Mutational analysis of a minibinder against a Pseudomonas tetratricopeptide repeat protein

The starting design is a 66-residue minibinder that lays its second and third helices across a largely helical face of a Pseudomonas tetratricopeptide repeat protein. All structures and binding effects described here are predicted by computation, not measured in the laboratory.

Target sequence: MACYPVDADIAAYNDLGFYFAEGGEQHLWAMQIYEKLLDLAPGRIPLQLNVADSLWALGQHDDAKSHYAIYRDAMLTKAPANRIPDRVQLRLK

Starting design: SEEEEEEEEELIELIEELAKELGLSKEEAEVVIRVFFRVYRKYPNKKLFYGMLEFLKEIFKARKEN

Folding the sequences together gives this model.
């Protein structure tokens, strides 16, 4: 098989989605990428933050809050709370 | 170098073929080129690049049904 499978390098595909969102302002394209990655690696903490940020940018605030909460809860079990970006708490209000 | 320029031209042509297949505008194709090369600079791996092309093709074809 000549293809490089997505599940072998989730970090690179996460960056692909992020670059579409950040540099291309293509949050809808980024979300299509992220949705496939969520099927493969739903517990990937940086992915949850990226998903939430793009949903927020699209104006889908309630959906974004669900992913910010997943990110926050995962970070609280693995690291000191001060590693959570301020926007996460602000947007969860 | 000459090898680097030939490689980049090959990769750009692949993206342009994808853009044509998916009906992307010129502006949309330029975004794809910029993003893919940003990824390629961080992950200089042709197999990954080709895999990302196929991945994008599949997800954009799926969106036509929404």

Binder helix 2 covers target L16, Y19, F20 and W29, and its R38 and K42 form salt bridges with target E22 and D15. Helix 3 runs from target Y4 and Y13 to W29, Q32, I33 and K36. Each variant mutates the best binder so far, termed the incumbent, and is compared with it.

1. L48A and F60N alter helix 3, where L48 rests against target Y4, A12 and Y13, and F60 against target W29. The predicted effect on binding is negative. A48 only grazes target D9 and Y13, and N60 has no stable contact. Both mutations remove hydrophobic surface, so either could be responsible.

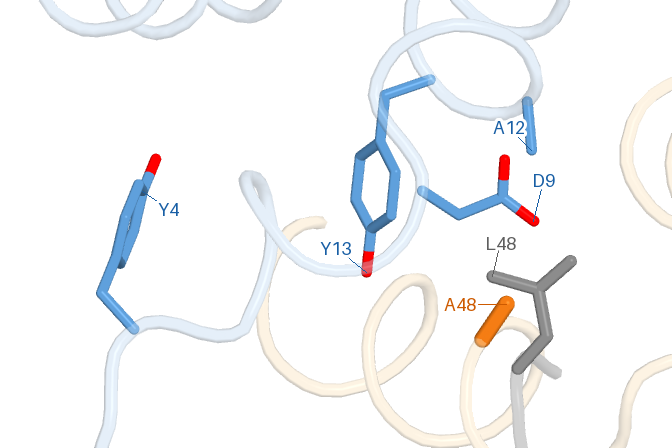
Close-up of L48A with target Y4, D9, A12 and Y13, showing the old side chain in gray, the new one in orange and target residues in blue. Only one of the repeated predictions is pictured each time, with dashes for its possible hydrogen bonds; a bond that most other predictions lack is treated as absent in the text.

2. F36Y and R63Q replace a helix 2 ring lying on target L16 and F20 and a helix 3 arginine beside target Q32. Following these mutations, the target is expected to be bound about as well as by the incumbent, which is retained. Y36 keeps the phenylalanine's partners, suggesting room for a hydroxyl, while Q63 makes only marginal contact with target Q32.

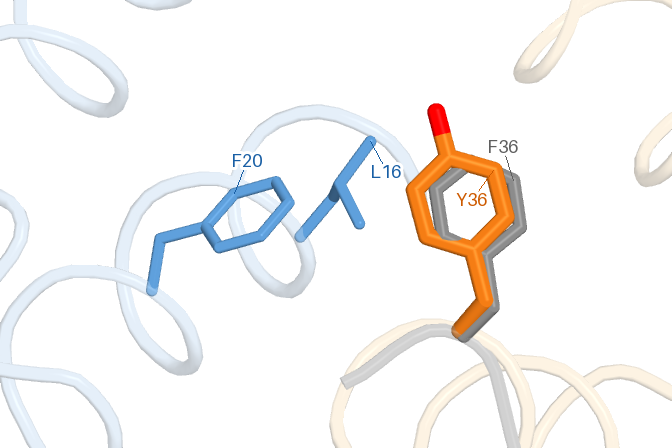
Close-up of F36Y with target L16 and F20.

3. V35A and R38K lie in helix 2. V35 contacts target Y19 and F20, while R38 leans on target Y19 and pairs with target E22. The substitutions enhance predicted affinity, and this variant becomes the incumbent. A35 keeps both aromatic partners, and K38 stays on target Y19 without the salt bridge. Binder V31 moves from target F20 to G24 and W29. A smaller residue at 35 may let the helix seat better, although the two mutations are not tested separately.

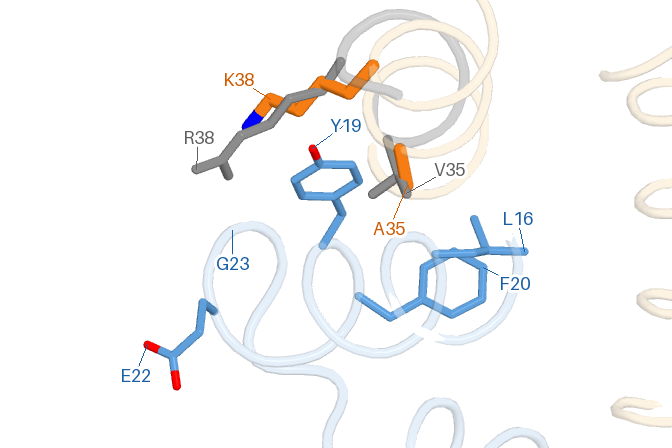
Close-up of V35A and R38K with target L16, Y19, F20, E22 and G23.

4. L56V and F60N change helix 3 residues that respectively skim target F20 and rest on target W29. In the model, the pair seems to diminish affinity sharply. V56 reaches target W29, but N60 again has no lasting partner. F60N is shared with variant 1, which suggests, without isolating the effect, that the phenylalanine matters for covering the tryptophan.

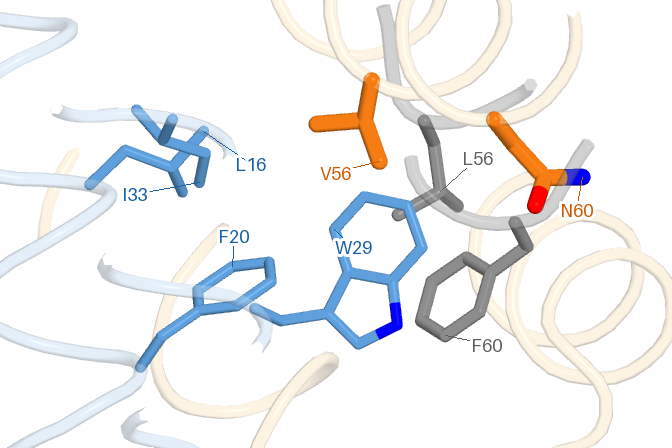
Close-up of L56V and F60N with target L16, F20, W29 and I33.

5. N45A changes a loop residue with no regular target contact. M52L changes a helix 3 residue that lies against target Y13 and L16 and hydrogen-bonds to Y13 through its backbone. The computed effect on binding is negative. A45 remains off the interface, and L52 keeps both partners but loses the hydrogen bond. Branched leucine may fit less well than flexible methionine, though a cost in the loop cannot be excluded.

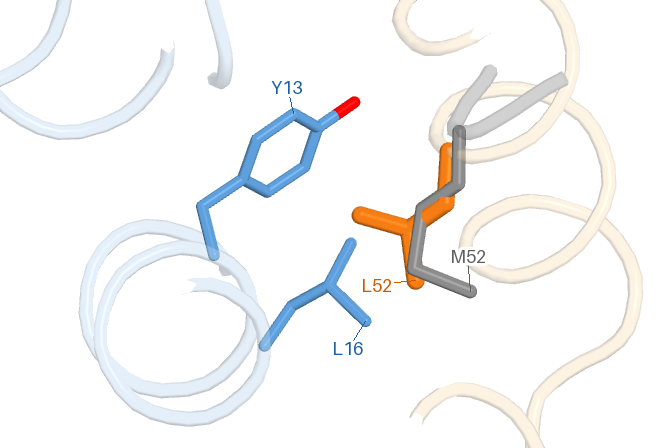
Close-up of M52L with target Y13 and L16.

6. F55M and R63M alter helix 3, where F55 contacts target Y13, I33 and K36, and R63 brushes target W29. Following these mutations, the target is predicted to be bound better, and this variant becomes the incumbent. M55 retains the ring's partners, while M63 settles against target L28, W29 and Q32. Binder I59 also gains target W29, and binder M52 loses its hydrogen bond. Fuller hydrophobic coverage around the tryptophan plausibly contributes to the gain.

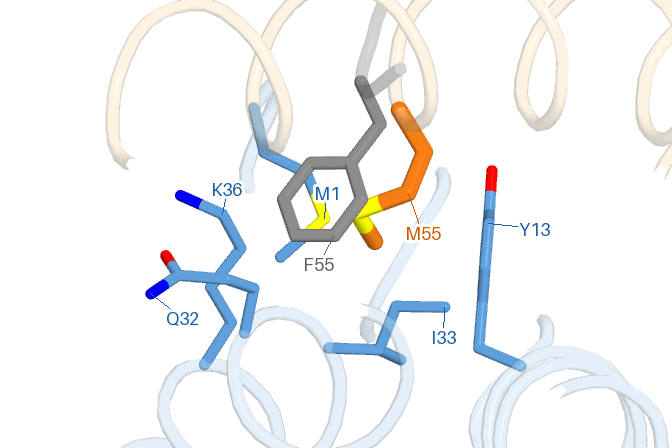
Close-up of F55M with target Y13, Q32, I33 and K36.

7. R34M in helix 2 and E58V in helix 3 replace charged residues that only graze target G23 and K36, respectively. The substitutions are roughly neutral with respect to predicted affinity and are not carried forward. M34 makes firmer contact with target G23, while V58 remains peripheral. Neither original charge appears essential.

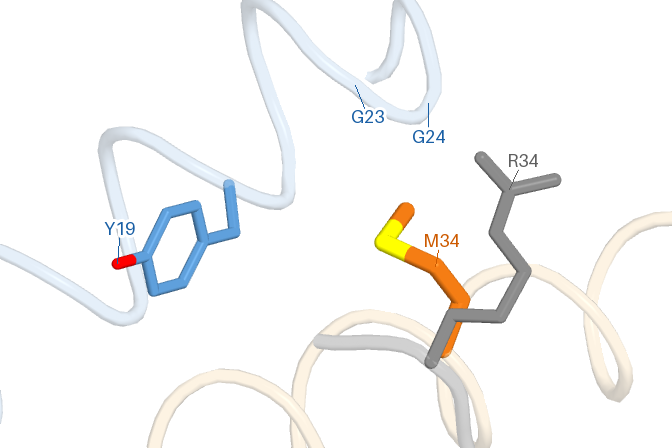
Close-up of R34M with target Y19, G23 and G24.

8. R34W and E58Y place aromatic rings at the same positions, whose original residues skim target G23 and K36. The pair seems to leave modelled affinity intact, and the incumbent stands. W34 lies against target Y19 and G23, and Y58 against target K36. The added contacts bring no evident benefit, perhaps because they lie at the rim of the interface.

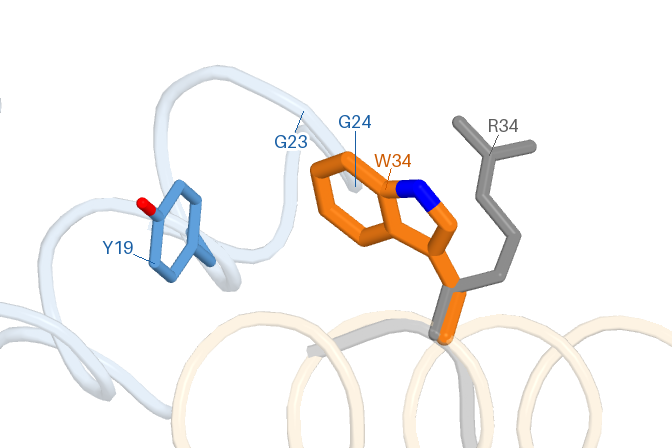
Close-up of R34W with target Y19, G23 and G24.

9. M52I and E58D alter helix 3, where M52 contacts target Y13 and L16, and E58 lightly touches target K36. The predicted effect on binding is strongly negative. I52 keeps both partners and regains the backbone hydrogen bond, but D58 has no stable contact. Binder F36 loses target L16, and binder I59 loses target W29. Branching at 52 may disturb the fit, as in variant 5, and aspartate may also weaken the helix.

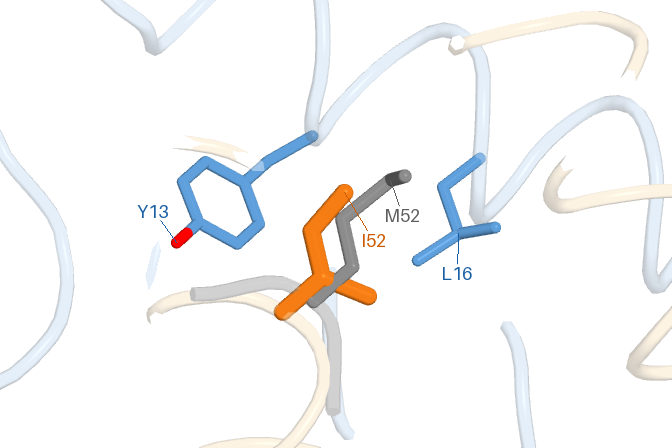
Close-up of M52I with target Y13 and L16.

10. V31I and V39T change helix 2 valines, the first against target G24 and W29, the second among target A12, D15, L16 and Y19. Following these mutations, the target is expected to be bound about as well as by the incumbent, which is kept. I31 adds target Q26, while T39 retains only target A12 and Y19. Threonine's valine-like shape may explain the tolerance, although opposing effects could also cancel.

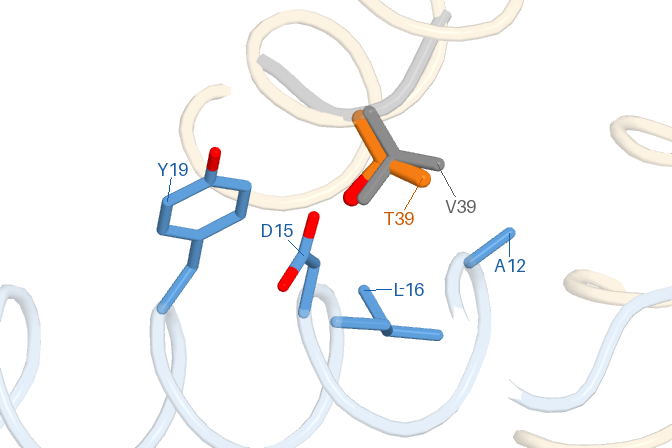
Close-up of V39T with target A12, D15, L16 and Y19.

11. V39S and E58G shorten the valine seated among target A12, D15, L16 and Y19 and the glutamate at the edge of target K36. The substitutions reduce predicted affinity. S39 only brushes target A12 and Y19, G58 has no steady partner, and binder M55 loses target K36. Serine probably underfills the site, and glycine may destabilize helix 3.

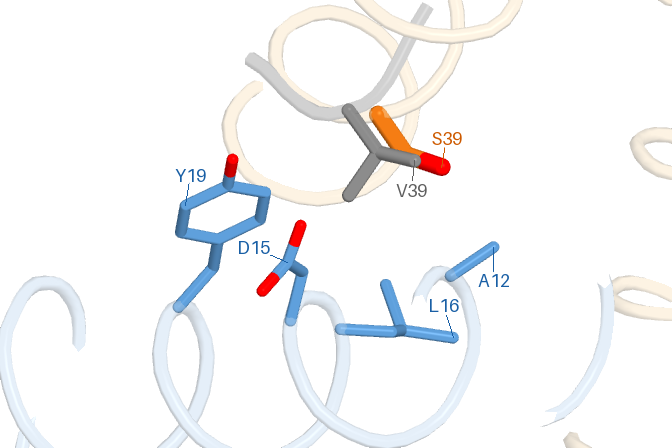
Close-up of V39S with target A12, D15, L16 and Y19.

12. A35Q enlarges the residue facing target Y19 and F20, and M55F restores the original ring where methionine contacts target Y13, I33 and K36. In the model, the pair seems to diminish affinity. Q35 adds target G23 and F55 adds target V6, but binder V39 loses target D15 and binder I59 loses target W29. Either bulkier residue could shift the helices from their preferred seating.

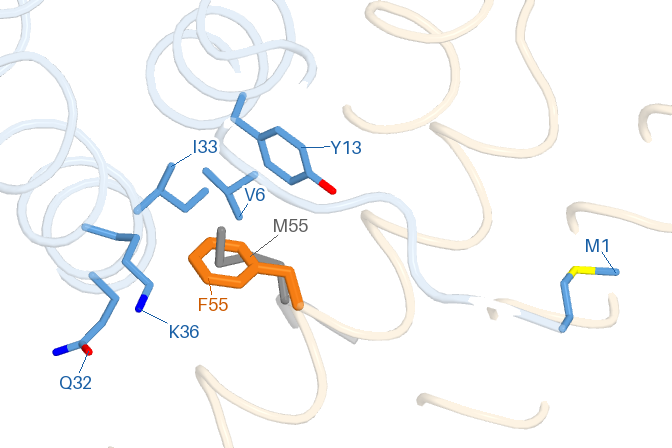
Close-up of M55F with target V6, Y13, I33 and K36.

13. A35N and K38E alter helix 2, where A35 contacts target Y19 and F20, and K38 lies along target Y19. The computed effect on binding is strongly negative. Both positions keep their partners, and N35 adds a hydrogen bond to the backbone of target Y19, but binder V31 slips from target G24 and W29 back to F20. This reversal fits a preference for alanine at 35. E38 may also be repelled by nearby target E22.

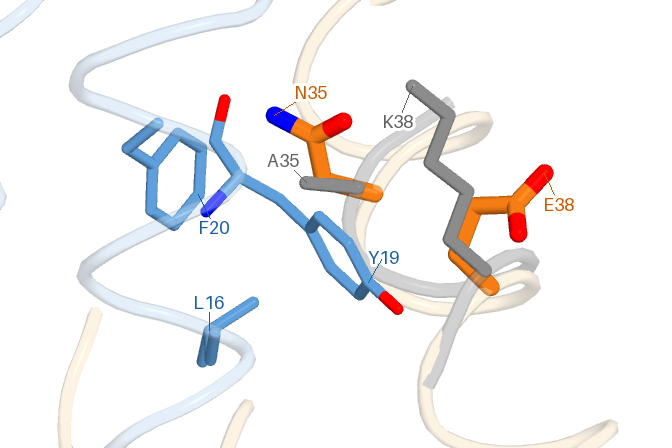
Close-up of A35N and K38E with target L16, Y19 and F20.

14. V31G removes a helix 2 side chain from target G24 and W29, and Y43K replaces a loop ring resting on target A12. Following these mutations, the target is predicted to be bound far worse than by the incumbent. G31 has no stable contact, while K43 forms a salt bridge with target D9, which binder L48 no longer touches. The new ion pair apparently cannot offset the lost nonpolar packing.

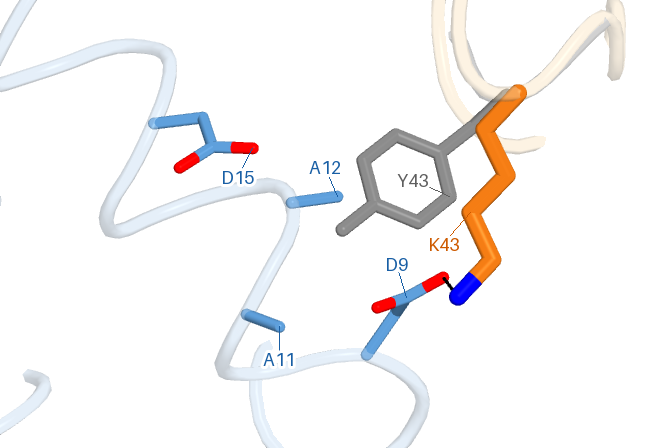
Close-up of Y43K with target D9, A11, A12 and D15.

15. L24F changes a loop residue without a regular target partner, and L48Q changes the helix 3 leucine against target D9, A12 and Y13. The substitutions greatly reduce predicted affinity. F24 reaches target W29, but Q48 is disengaged, binder Y43 loses target A12, and the salt bridge from binder K42 to target D15 disappears. Together with variant 1, this suggests that leucine at 48 anchors this end of the interface.

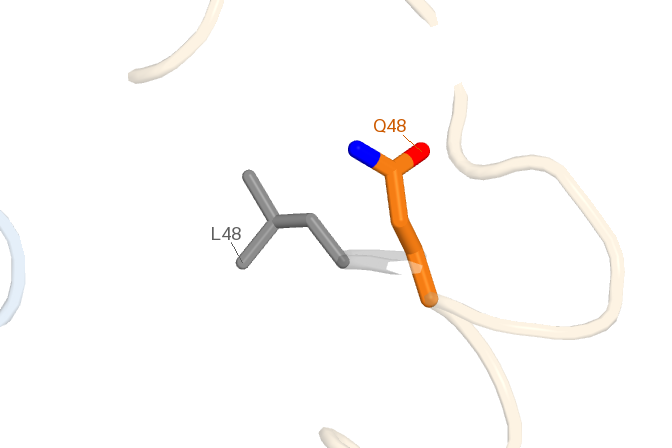
Close-up of L48Q, with the incumbent superimposed on the variant's pose and no target residue near enough to be drawn.

16. V39Y and E58W enlarge the valine among target A12, D15, L16 and Y19 and the glutamate that skims target K36. The pair seems to diminish modelled affinity severely. Y39 keeps only target A12 and Y19, while W58 contacts target Q32 and K36. Since variant 8 tolerates a ring at 58, crowding at 39 is the likelier cause.

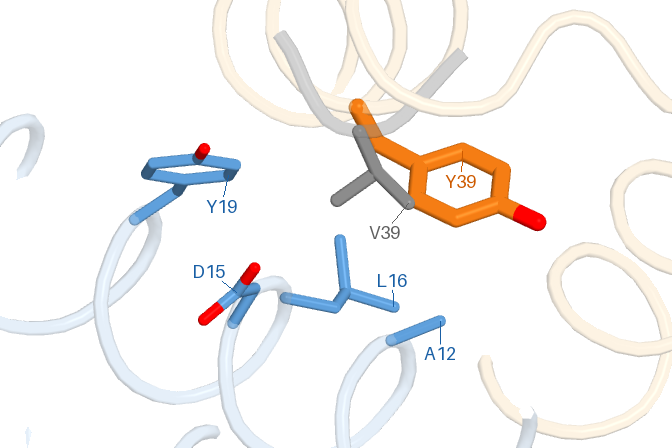
Close-up of V39Y with target A12, D15, L16 and Y19.

17. F36W and Y43V replace the helix 2 ring on target L16 and the loop ring on target A12. The predicted effect on binding is strongly negative. W36 makes only glancing contact with target L16, and V43 with target D9. Tryptophan may be too wide for a site that accepts tyrosine, and valine too short to cover target A12.

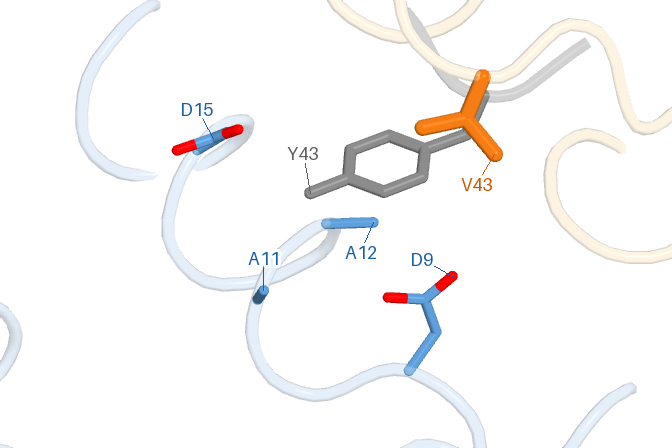
Close-up of Y43V with target D9, A11, A12 and D15.

18. E28V in helix 2 and M63W in helix 3 change residues that both touch target W29, with M63 also reaching target L28 and Q32. Following these mutations, the target is expected to be bound far worse than by the incumbent. V28 keeps target W29, and W63 loses only target Q32. So modest a change in contacts does not explain the size of the decline.

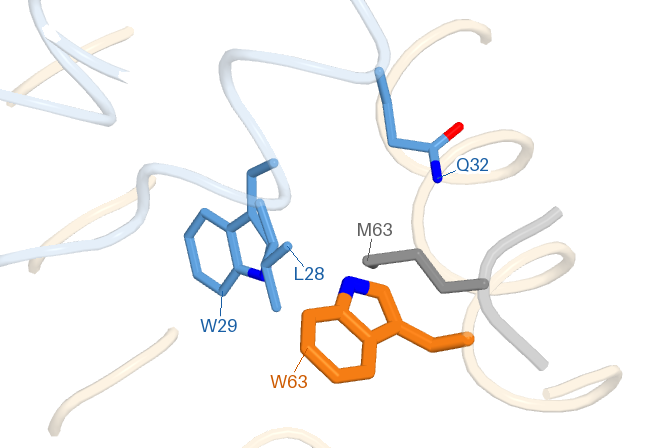
Close-up of M63W with target L28, W29 and Q32.

The best design overall is variant 6, which carries V35A, R38K, F55M and R63M. It is predicted to bind far better than the starting design, and its interface is modelled with confidence.

Final design: SEEEEEEEEELIELIEELAKELGLSKEEAEVVIRAFFKVYRKYPNKKLFYGMLEMLKEIFKAMKEN

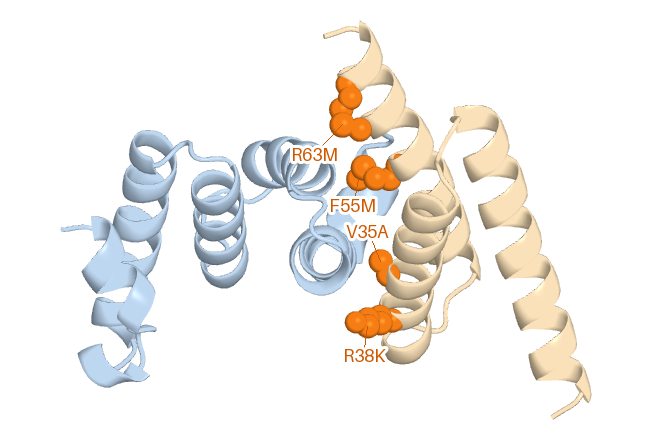
The final complex, with the target in pale blue, the binder in pale orange and the side chains that differ from the start as orange spheres.

The predictions favor closely fitted, mainly hydrophobic coverage of this target, although the paired mutations leave each position's contribution an inference. On binder helix 2, they favor alanine at 35 against target Y19 and F20, with lysine at 38. Position 39 suits a valine-sized residue, 36 phenylalanine or tyrosine, and 31 valine or isoleucine. Binder K42 pairs with target D15, while binder Y43 and L48 cover target A12. On helix 3, flexible methionines are favored at 52 and 55 around target Y13 and at 63, which joins binder I59 and F60 over target W29.

The predictions disfavor larger polar residues at binder position 35, a negative charge at 38, branching at 52, and oversized rings at 36, 39 and 63. They also disfavor stripping nonpolar surface from 31, 39, 43, 48 or 60. Rim positions 34 and 58 accept several side chains without benefit, and an added contact, hydrogen bond or salt bridge does not by itself signal better predicted binding.